Engineer: The target is an anticodon-binding domain-containing protein from Coemansia sp. RSA 1591.

Target sequence: MGCYGIGVSRVLQAAAECSSSSRGLRWPVSIAPYLATLVPLNGNMEHATSVFATLSNICVDNVRVFADNVIVDDRSYLSPGFKLNDAQLLGIPITVVLGQKFKQSGHVEVQLRVPRLELGTCVAGVEVQGDGYEYKAFVHVDRLAEFLVGALEGQF

Starting minibinder: HDELKELSILIREVLRSRSSLFSPKSEKGDRNLDFIREVALAYRDKGMSIEKMIKKIKEYLKENQ

Backbone model:
């Protein structure tokens, strides 16, 4: 992706246009229609309300950045792959997945599609995905809030 | 570019029913998500312009108010 060093509106337009060639839209955190998608899989629907509340109460720089900023994909008739592809297609910056590891050990999968996010080596267990703008991590639900605070600090 | 912000506002409006802590599962909420998915696919696969996406979403909101 060679769109850099231009104004904010140029960066936003280029990011959206570039995403049309591979995965759909990609929204910067500041203008995304929603900050996160919550995807309960494999019978984890009963836990979605608790995780939704956890997300909604997260504060970054004393602001509840997730308040009214989380959508839930609870379409139980759809395959896990379909729901995850939809979340990626919509370009919502964060996806939180309640999958097999949540059943096994309380770990949620967190996917981050935040432009210019630099987690580096300061966050253990994070994998860089795709074109370098996506990260994946498995995070215990009890540490989800602090993980997201750390990842999102300075992004707003 | 104000078009991207307008698109974002419109997508948010369509998907509002799924952002509540106590939103029950609903046919309308599922249809709204399916609709936005189809618009996003048209952008990705058919090259639909942002202006056309905005127009389609505005029409959808009028018909489904």
């Amino acid at each position: 992706m060679g769109c850099y060093g231009i104004g904010v509106s140029r960066v936003l337009q280029a990011a959206a246009e570039c995403s049309s060639s591979s995965r759909g839209l990609r929204w910067p955190v500041s203008i995304a229609p929603y900050l996160a998608t919550l995807v309960p899989l494999n019978g984890n629907m009963e836990h979605a309300t608790s995780v939704f509340a956890t997300l909604s109460n997260i504060c970054v720089d004393n602001v509840r950045v997730f308040a009214d900023n989380v959508i839930v994909d609870d379409r139980s008739y759809l395959s896990p792959g379909f729901k995850l592809n939809d979340a990626q297609l919509l370009g919502i910056p964060i996806t939180v997945v309640l999958g097999q590891k949540f059943k096994q050990s309380g770990h949620v999968e967190v996917q981050l599609r935040v432009p210019r996010l630099e987690l580096g080596t300061c966050v253990a267990g994070v994998e860089v995905q795709g074109d370098g703008y996506e990260y994946k991590a498995f995070v215990h639900v009890d540490r989800l809030a602090e993980f997201l605070v750390g990842a999102l600090e300075g992004q707003f | 570019h104000d078009e991207l912000k307008e698109l974002s506002i419109l997508i948010r409006e369509v998907l509002r029913s799924r952002s509540s802590l106590f939103s029950p599962k609903s046919e309308k909420g599922d249809r709204n998500l399916d609709f936005i998915r189809e618009v996003a696919l048209a952008y990705r696969d058919k090259g639909m312009s942002i202006e056309k996406m905005i127009k389609k979403i505005k029409e959808y909101l009028k018909e489904n108010q």

Analyst: Every structure and effect on binding here comes from computation, not experiment.

Engineer: Is the Leu4→Ala/Ser8→Thr/Arg44→His binder a weaker or stronger partner for the target?

Analyst: Weaker, the prediction says. Binder Ala4 gives up leucine's packing against target Ile31, which binder Lys5 also loses, and Thr8 no longer rests on target Trp27. His44 gains a hydrogen bond to the target's Gly24 backbone but leaves Leu89. Thinner hydrophobic contact may be the cost.

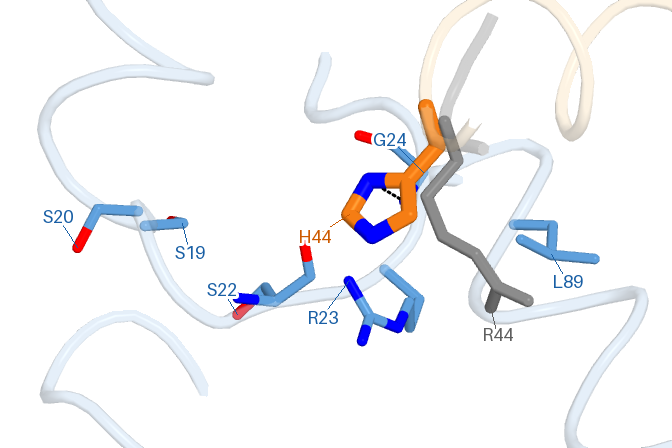
Arg44→His is shown near target Arg23, Gly24 and Leu89, with the old side chain gray, the new one orange and target residues blue. Dashes in these pictures mark polar contacts in a single prediction; the text goes by what most predictions agree on, which may be fewer bonds.

Engineer: Does Arg12→Thr/Arg18→Lys/Tyr43→Met undermine what the parent, our best design so far, does well?

Analyst: Yes, severely, and no reliable complex is predicted. In the parent, Arg12 hydrogen-bonds to target Asn69 and the backbones of Pro33 and Asp68, Arg18 forms a salt bridge with target Asp74, and Tyr43 covers target Leu25. Any of these mutations could be responsible.

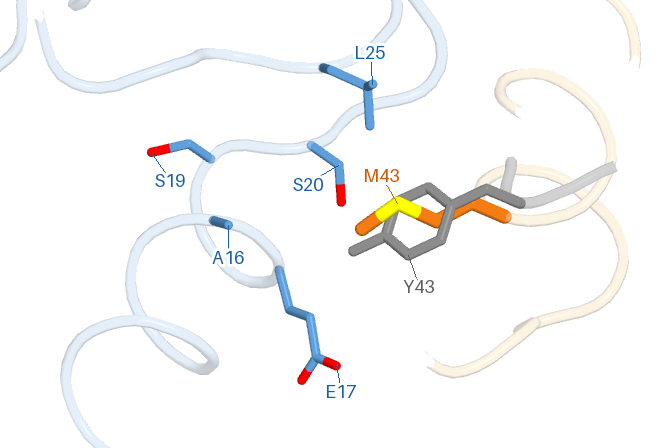
Tyr43→Met is shown near target Ser19, Ser20 and Leu25.

Engineer: Is binding impaired by Leu4→Asn/Arg12→Leu/Leu15→Asp?

Analyst: Yes, predicted binding is badly impaired, and the binder's placement is uncertain. Leucine cannot make the side-chain hydrogen bonds of binder Arg12, while Asn4 and Asp15 would bring polar groups toward the target's hydrophobic Ile31 and Ile71, respectively.

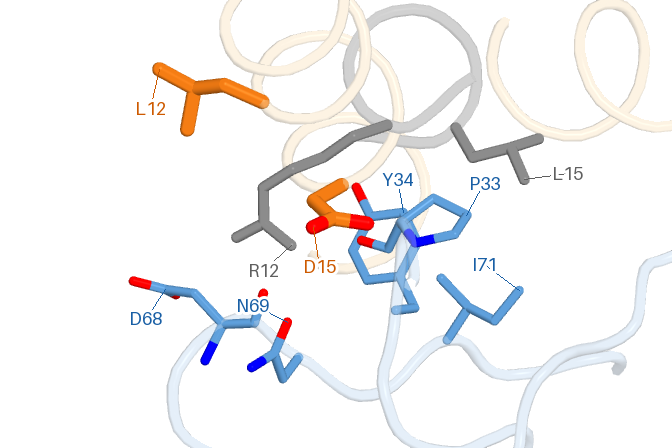
Arg12→Leu/Leu15→Asp is overlaid on the parent's pose near target Pro33, Tyr34, Asp68 and Ile71.

Engineer: Would Ser8→Ala/Arg16→Lys/Ala40→Ser hurt the binder's grip?

Analyst: No, binding is expected to hold steady, and the parent stays. Binder Ala8 loses the hydrogen bond to target Ile31's backbone but still fits against Trp27 and Pro33, suggesting the hydroxyl is dispensable. Lys16 only grazes target Tyr34, as arginine does, and Ser40 keeps target Leu89.

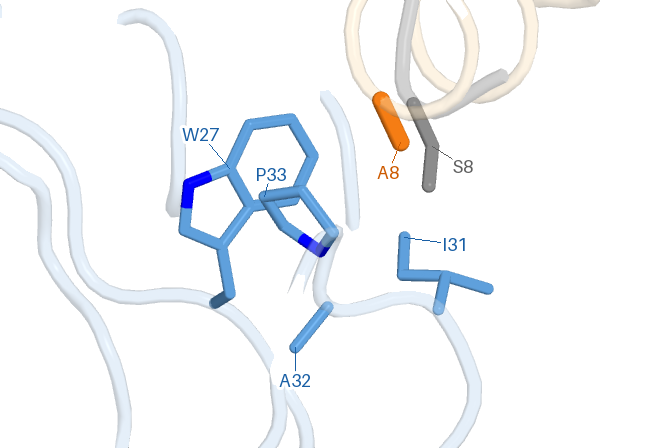
Ser8→Ala is shown beside target Trp27, Ile31 and Pro33.

Engineer: What happens to binding when the binder carries Leu15→Val/Ser19→Gly/Tyr43→Ser?

Analyst: It is predicted to deteriorate. Binder Val15 picks up packing against target Tyr34, but Gly19 gives it up and Arg12 loses its backbone hydrogen bond there. Ser43 hardly reaches target Leu25, so removing the ring may leave that surface uncovered.

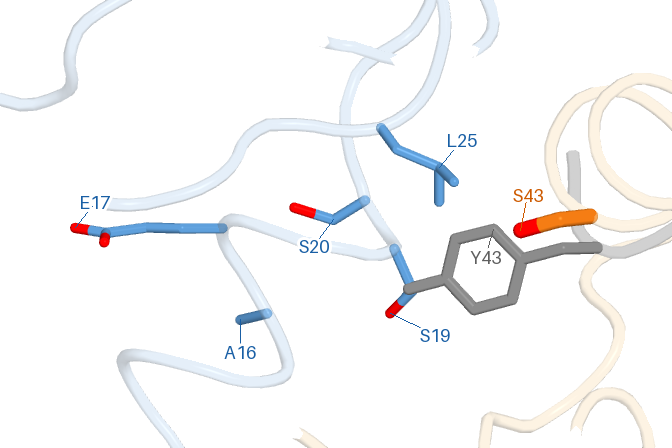
Tyr43→Ser is shown near target Ser19 and Leu25.

Engineer: Does Ser8→Phe/Arg12→Val/Leu41→Asp disrupt association with the target?

Analyst: Yes, modelled association is heavily disrupted, with no trustworthy arrangement to inspect. Binder Phe8 may crowd target Trp27 and Pro33, Val12 lacks arginine's hydrogen-bonding tip, and Asp41 would put a charge beside target Leu89.

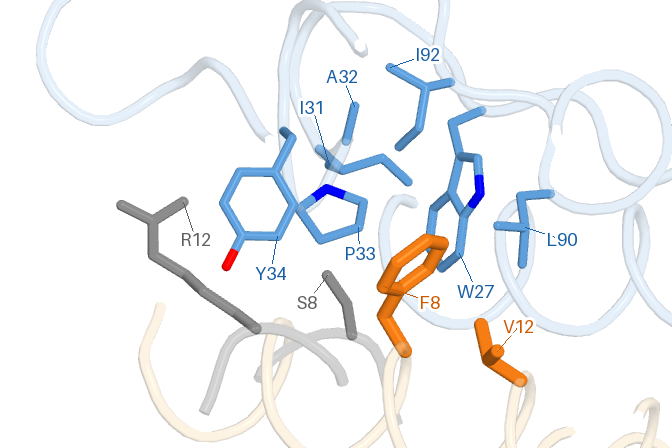
Ser8→Phe/Arg12→Val is shown near target Trp27, Pro33 and Tyr34.

Engineer: Is the Arg18→Tyr/Leu33→Phe candidate a weaker or stronger partner?

Analyst: Stronger, by prediction, and it becomes the parent. Binder Tyr18, in the first helix, gives up the salt bridge to target Asp74 but keeps the Ile71 contact and the backbone hydrogen bond with Val72, and adds Arg75. Binder Phe33, in the second helix, reaches beyond target Arg75 to Asp86 and Leu90. Aromatic rings pack well against arginine, which may explain the pair's gain.

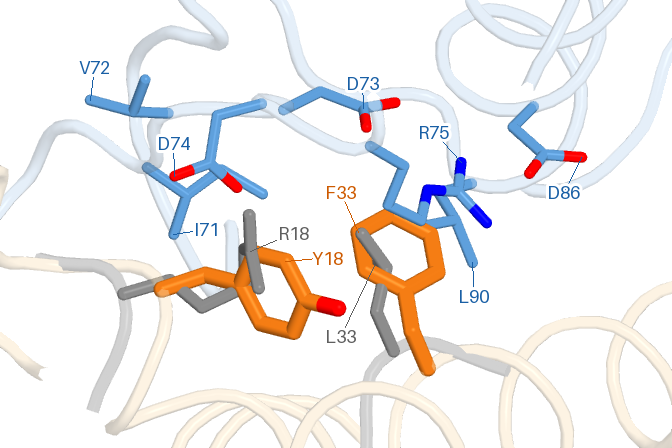
Arg18→Tyr/Leu33→Phe is shown near target Ile71, Arg75, Asp86 and Leu90.

Engineer: Does Leu4→Ala/Arg12→Lys/Tyr43→Phe undermine this parent?

Analyst: No, it keeps pace in the predictions, without replacing it. Binder Lys12 preserves arginine's hydrogen bonds, and Phe43 still lies against target Gly24 and Leu25. Ala4 loses most of its packing, while binder Arg16 gains a salt bridge with target Asp68. A long cation and a plain ring seem adequate substitutes.

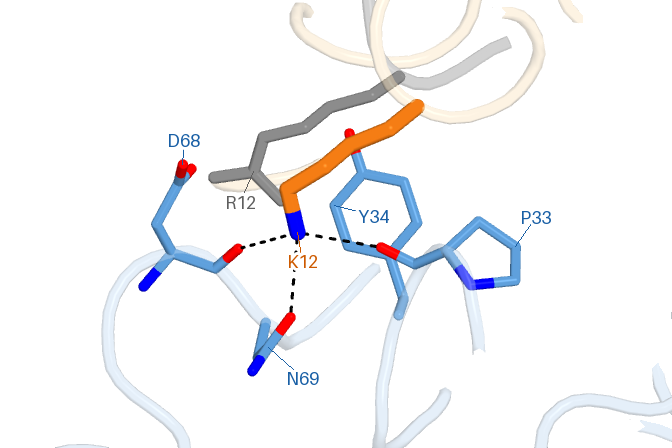
Arg12→Lys is shown beside target Pro33, Tyr34, Asp68 and Asn69.

Engineer: Is binding impaired by Arg12→Tyr/Tyr43→Thr?

Analyst: Yes, greatly, as modelled. Binder Tyr12 still touches target Pro33 and Tyr34, but the hydrogen bonds disappear. Thr43 keeps target Leu25 while trading Gly24 for Ser20. Packing alone at position 12 appears insufficient, though the missing ring at 43 may share the blame.

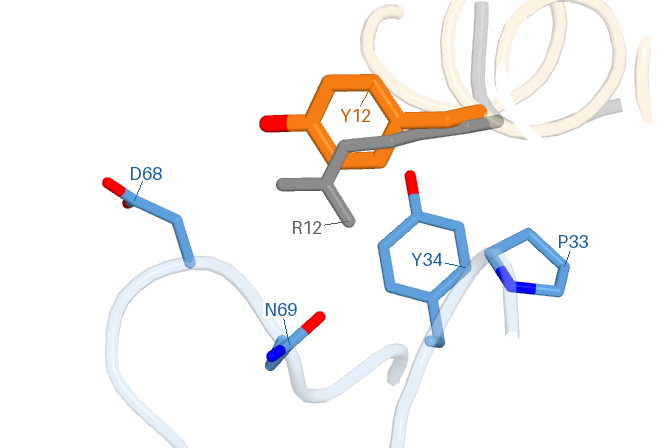
Arg12→Tyr is shown beside target Pro33, Tyr34, Asp68 and Asn69.

Engineer: Would Leu4→Met/Ser8→Tyr/Ala40→Trp hurt the grip?

Analyst: Yes, predicted binding weakens drastically, and no dependable pose emerges. The parent's small Ser8 and Ala40 already touch target Trp27 and Leu89, respectively, so large rings may have no room.

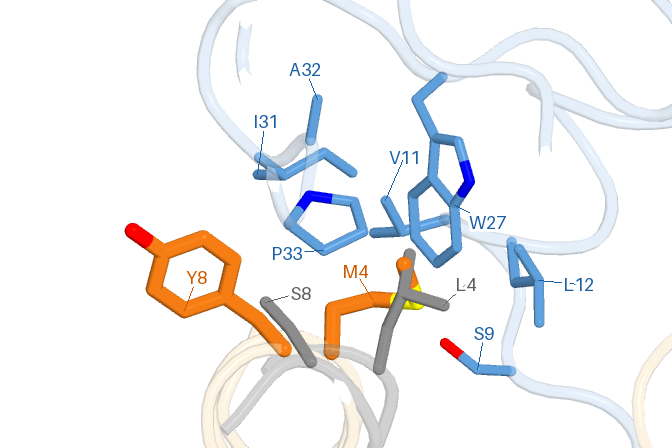
Leu4→Met/Ser8→Tyr is shown near target Leu12, Trp27, Ile31 and Pro33.

Engineer: What happens to binding with Arg12→Gln/Arg16→Leu/Tyr43→Ser?

Analyst: It is expected to deteriorate sharply. Binder Gln12 retains the hydrogen bond to target Pro33 but loses those with Tyr34, Asp68 and Asn69, perhaps because it is shorter and neutral. Leu16 remains peripheral, Ser43 only brushes target Leu25, and binder Tyr18 loses its backbone bond to target Val72.

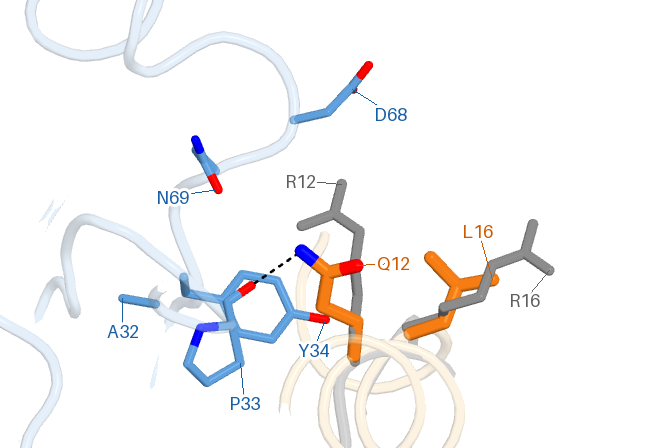
Arg12→Gln/Arg16→Leu is shown near target Pro33, Tyr34, Asp68 and Asn69.

Engineer: Does Ser8→Ile/Asp34→Gln/Ala40→Leu disrupt association?

Analyst: Yes, computed association suffers badly. Binder Ile8 packs against target Ile31 instead of hydrogen-bonding to it, Leu40 adds target Leu90, and Gln34 loses a marginal contact with target Arg75. Meanwhile binder Leu4, Ile36 and Tyr43 lose target Ile31, Leu90 and Gly24, respectively, as though the added bulk displaces its neighbors.

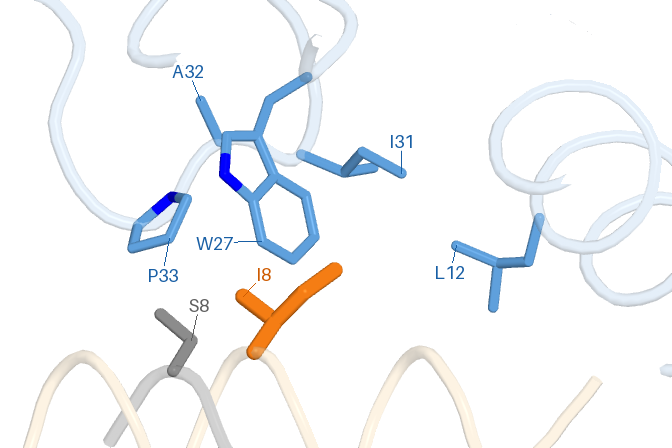
Ser8→Ile is shown beside target Trp27, Ile31 and Pro33.

Engineer: Does Leu7→Gln/Phe33→Asp/Tyr43→Leu undermine the parent's strengths?

Analyst: Yes, the predicted loss is large, with no convincing placement. Binder Asp33 would put a negative charge near target Asp86, Gln7 offers target Trp27 a more polar partner, and Leu43 removes the ring beside target Leu25. Their effects cannot be separated.

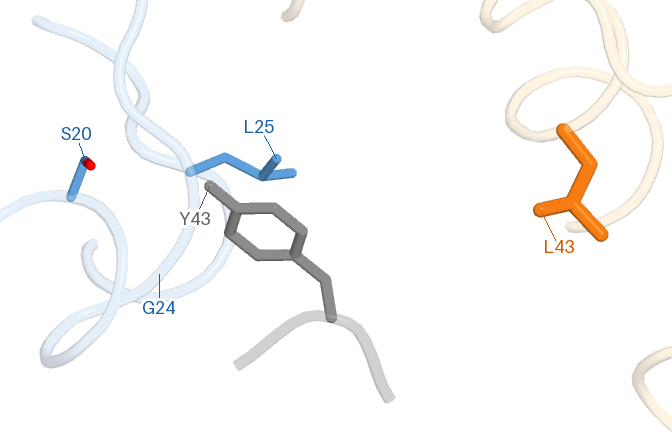
Tyr43→Leu is overlaid on the parent's pose near target Ser20, Gly24 and Leu25.

Engineer: Is binding impaired by Ser8→Ala/Ser19→Ala/Lys25→Arg?

Analyst: Not at all; predicted binding is enhanced, and this becomes the parent. In the binder's loop, Arg25 forms a salt bridge with target Asp74, which lysine merely touches. Ala8 keeps target Trp27 and Pro33 despite losing its hydrogen bond, and Ala19 keeps target Tyr34. The charge pair and alanine's preference for helices may both help.

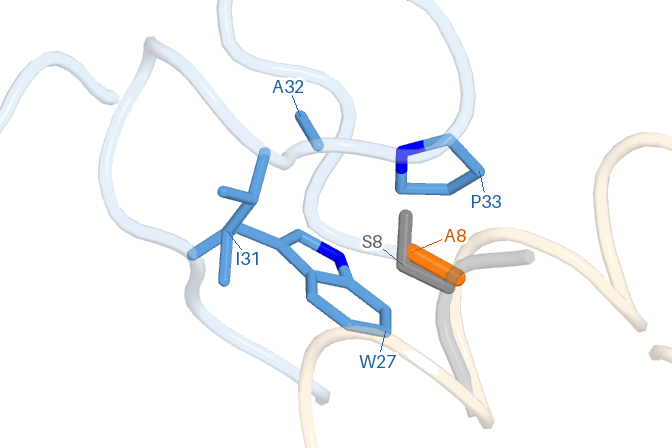
Ser8→Ala is shown with target Trp27, Ile31, Ala32 and Pro33.

Engineer: Would Phe33→Leu/Tyr43→Trp hurt the grip?

Analyst: Yes, it is predicted to weaken binding. Binder Leu33 keeps target Arg75 but loses Asp86, and binder Tyr18 slips off target Arg75, consistent with the rings working together. Trp43 retains tyrosine's contacts, but binder Arg44 loses target Gly24, so either mutation could contribute.

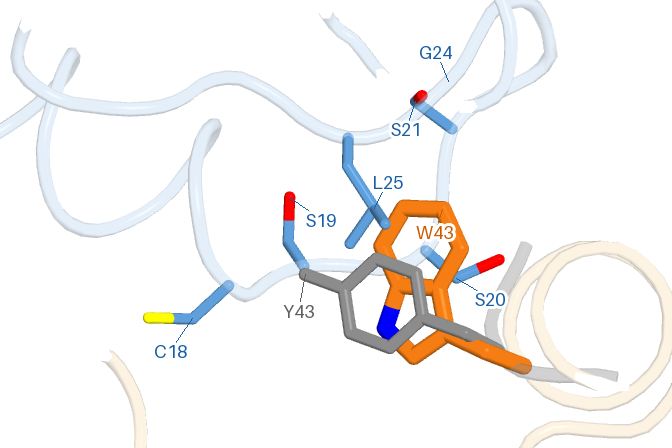
Tyr43→Trp is shown near target Ser19, Gly24 and Leu25.

Engineer: What happens when the binder carries Leu21→Phe/Phe22→Ser/Asp30→Ile?

Analyst: Modelled binding improves, and these mutations carry forward. Binder Phe21 occupies leucine's patch on target Ala48, Thr49, Phe52 and Val72, perhaps filling it better. Ser22 replaces a ring with no stable contact and hydrogen-bonds through its backbone to target Asp74. Ile30 loses a hydrogen bond to target Tyr77 but offers its ring a hydrophobic neighbor.

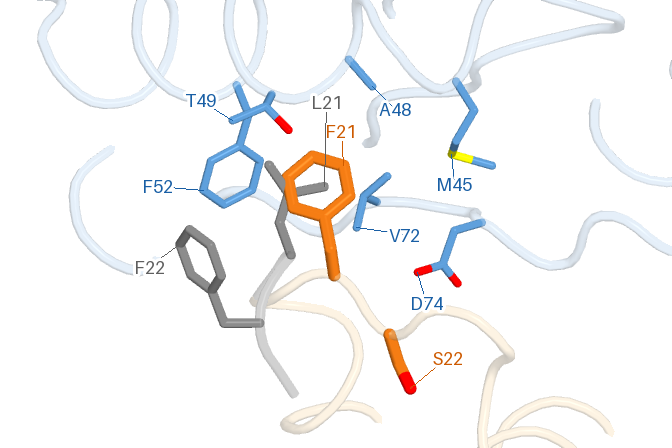
Leu21→Phe/Phe22→Ser is shown near target Ala48, Thr49, Phe52, Val72 and Asp74.

Engineer: Does Ser22→Tyr/Arg44→Glu disrupt association?

Analyst: Yes, according to the prediction. Binder Tyr22 loses the backbone bond to target Asp74 and finds no lasting partner. Glu44 keeps target Leu89 but leaves the target's Ser22, Arg23 and Gly24. Arginine's reach may matter more here than a charge opposite to target Arg23.

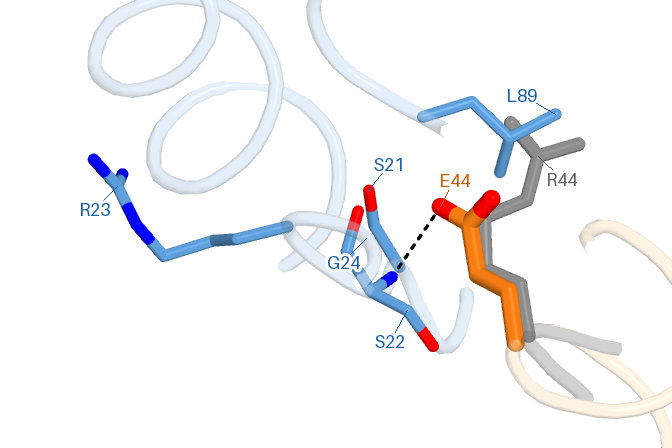
Arg44→Glu is shown near target Ser22, Arg23, Gly24 and Leu89.

Engineer: Is the Lys5→Met/Arg16→Gln/Arg37→Lys candidate a weaker or stronger partner?

Analyst: Far weaker, as computed. Binder Lys37 keeps the salt bridge with target Asp86 but trades Phe82 for Leu89. Met5 scarcely meets target Ile31, and Gln16 stays marginal. Binder Arg12, Tyr18 and Ser22 also lose their backbone hydrogen bonds, which may matter, though the local contacts don't explain why they go.

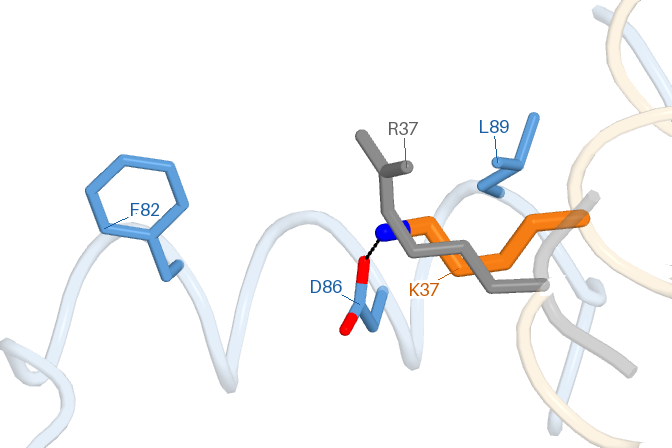
Arg37→Lys is shown beside target Phe82, Asp86 and Leu89.

Engineer: Which design comes out best?

Analyst: The one carrying Ser8→Ala/Arg18→Tyr/Ser19→Ala/Leu21→Phe/Phe22→Ser/Lys25→Arg/Asp30→Ile/Leu33→Phe. It is predicted to bind far better than the start, with a confidently modelled interface.

Its sequence is: HDELKELAILIREVLRSYASFSSPRSEKGIRNFDFIREVALAYRDKGMSIEKMIKKIKEYLKENQ

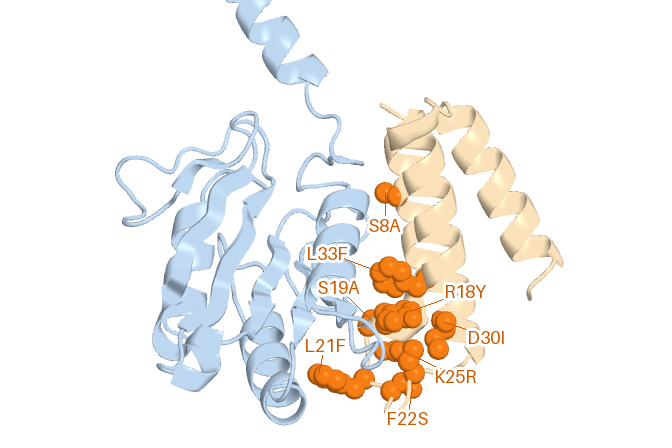
The final complex shows the target in pale blue, the binder in pale orange and side chains that differ from the start as orange spheres.

Engineer: What does this target want from a binder?

Analyst: The mutations come in groups, so individual preferences are inferences. Along the binder's first helix, the predictions favor hydrophobic residues at 4, 7 and 11 around a small alanine or serine at 8, facing target Trp27, Ile31 and Pro33. Position 12 favors arginine or lysine, which can hydrogen-bond to target Pro33, Asp68 and Asn69 together.

They also favor aromatic rings at binder 18 and 33 against target Arg75, with the backbone bond to target Val72 intact. In the binder's loop, Phe21 suits the patch around target Phe52, while Ser22 and Arg25 engage target Asp74. Along the second helix, Ile30 meets target Tyr77, Arg37 spans target Phe82 and Asp86, and tyrosine or phenylalanine at 43 joins Arg44 against the target loop around Gly24.

The predictions disfavor bulk at binder 8 or 40, neutral residues at 12, nonaromatic residues at 43, shorter replacements for Arg37 or Arg44, and aspartate at 15, 33 or 41, where it would face hydrophobic or acidic target surface.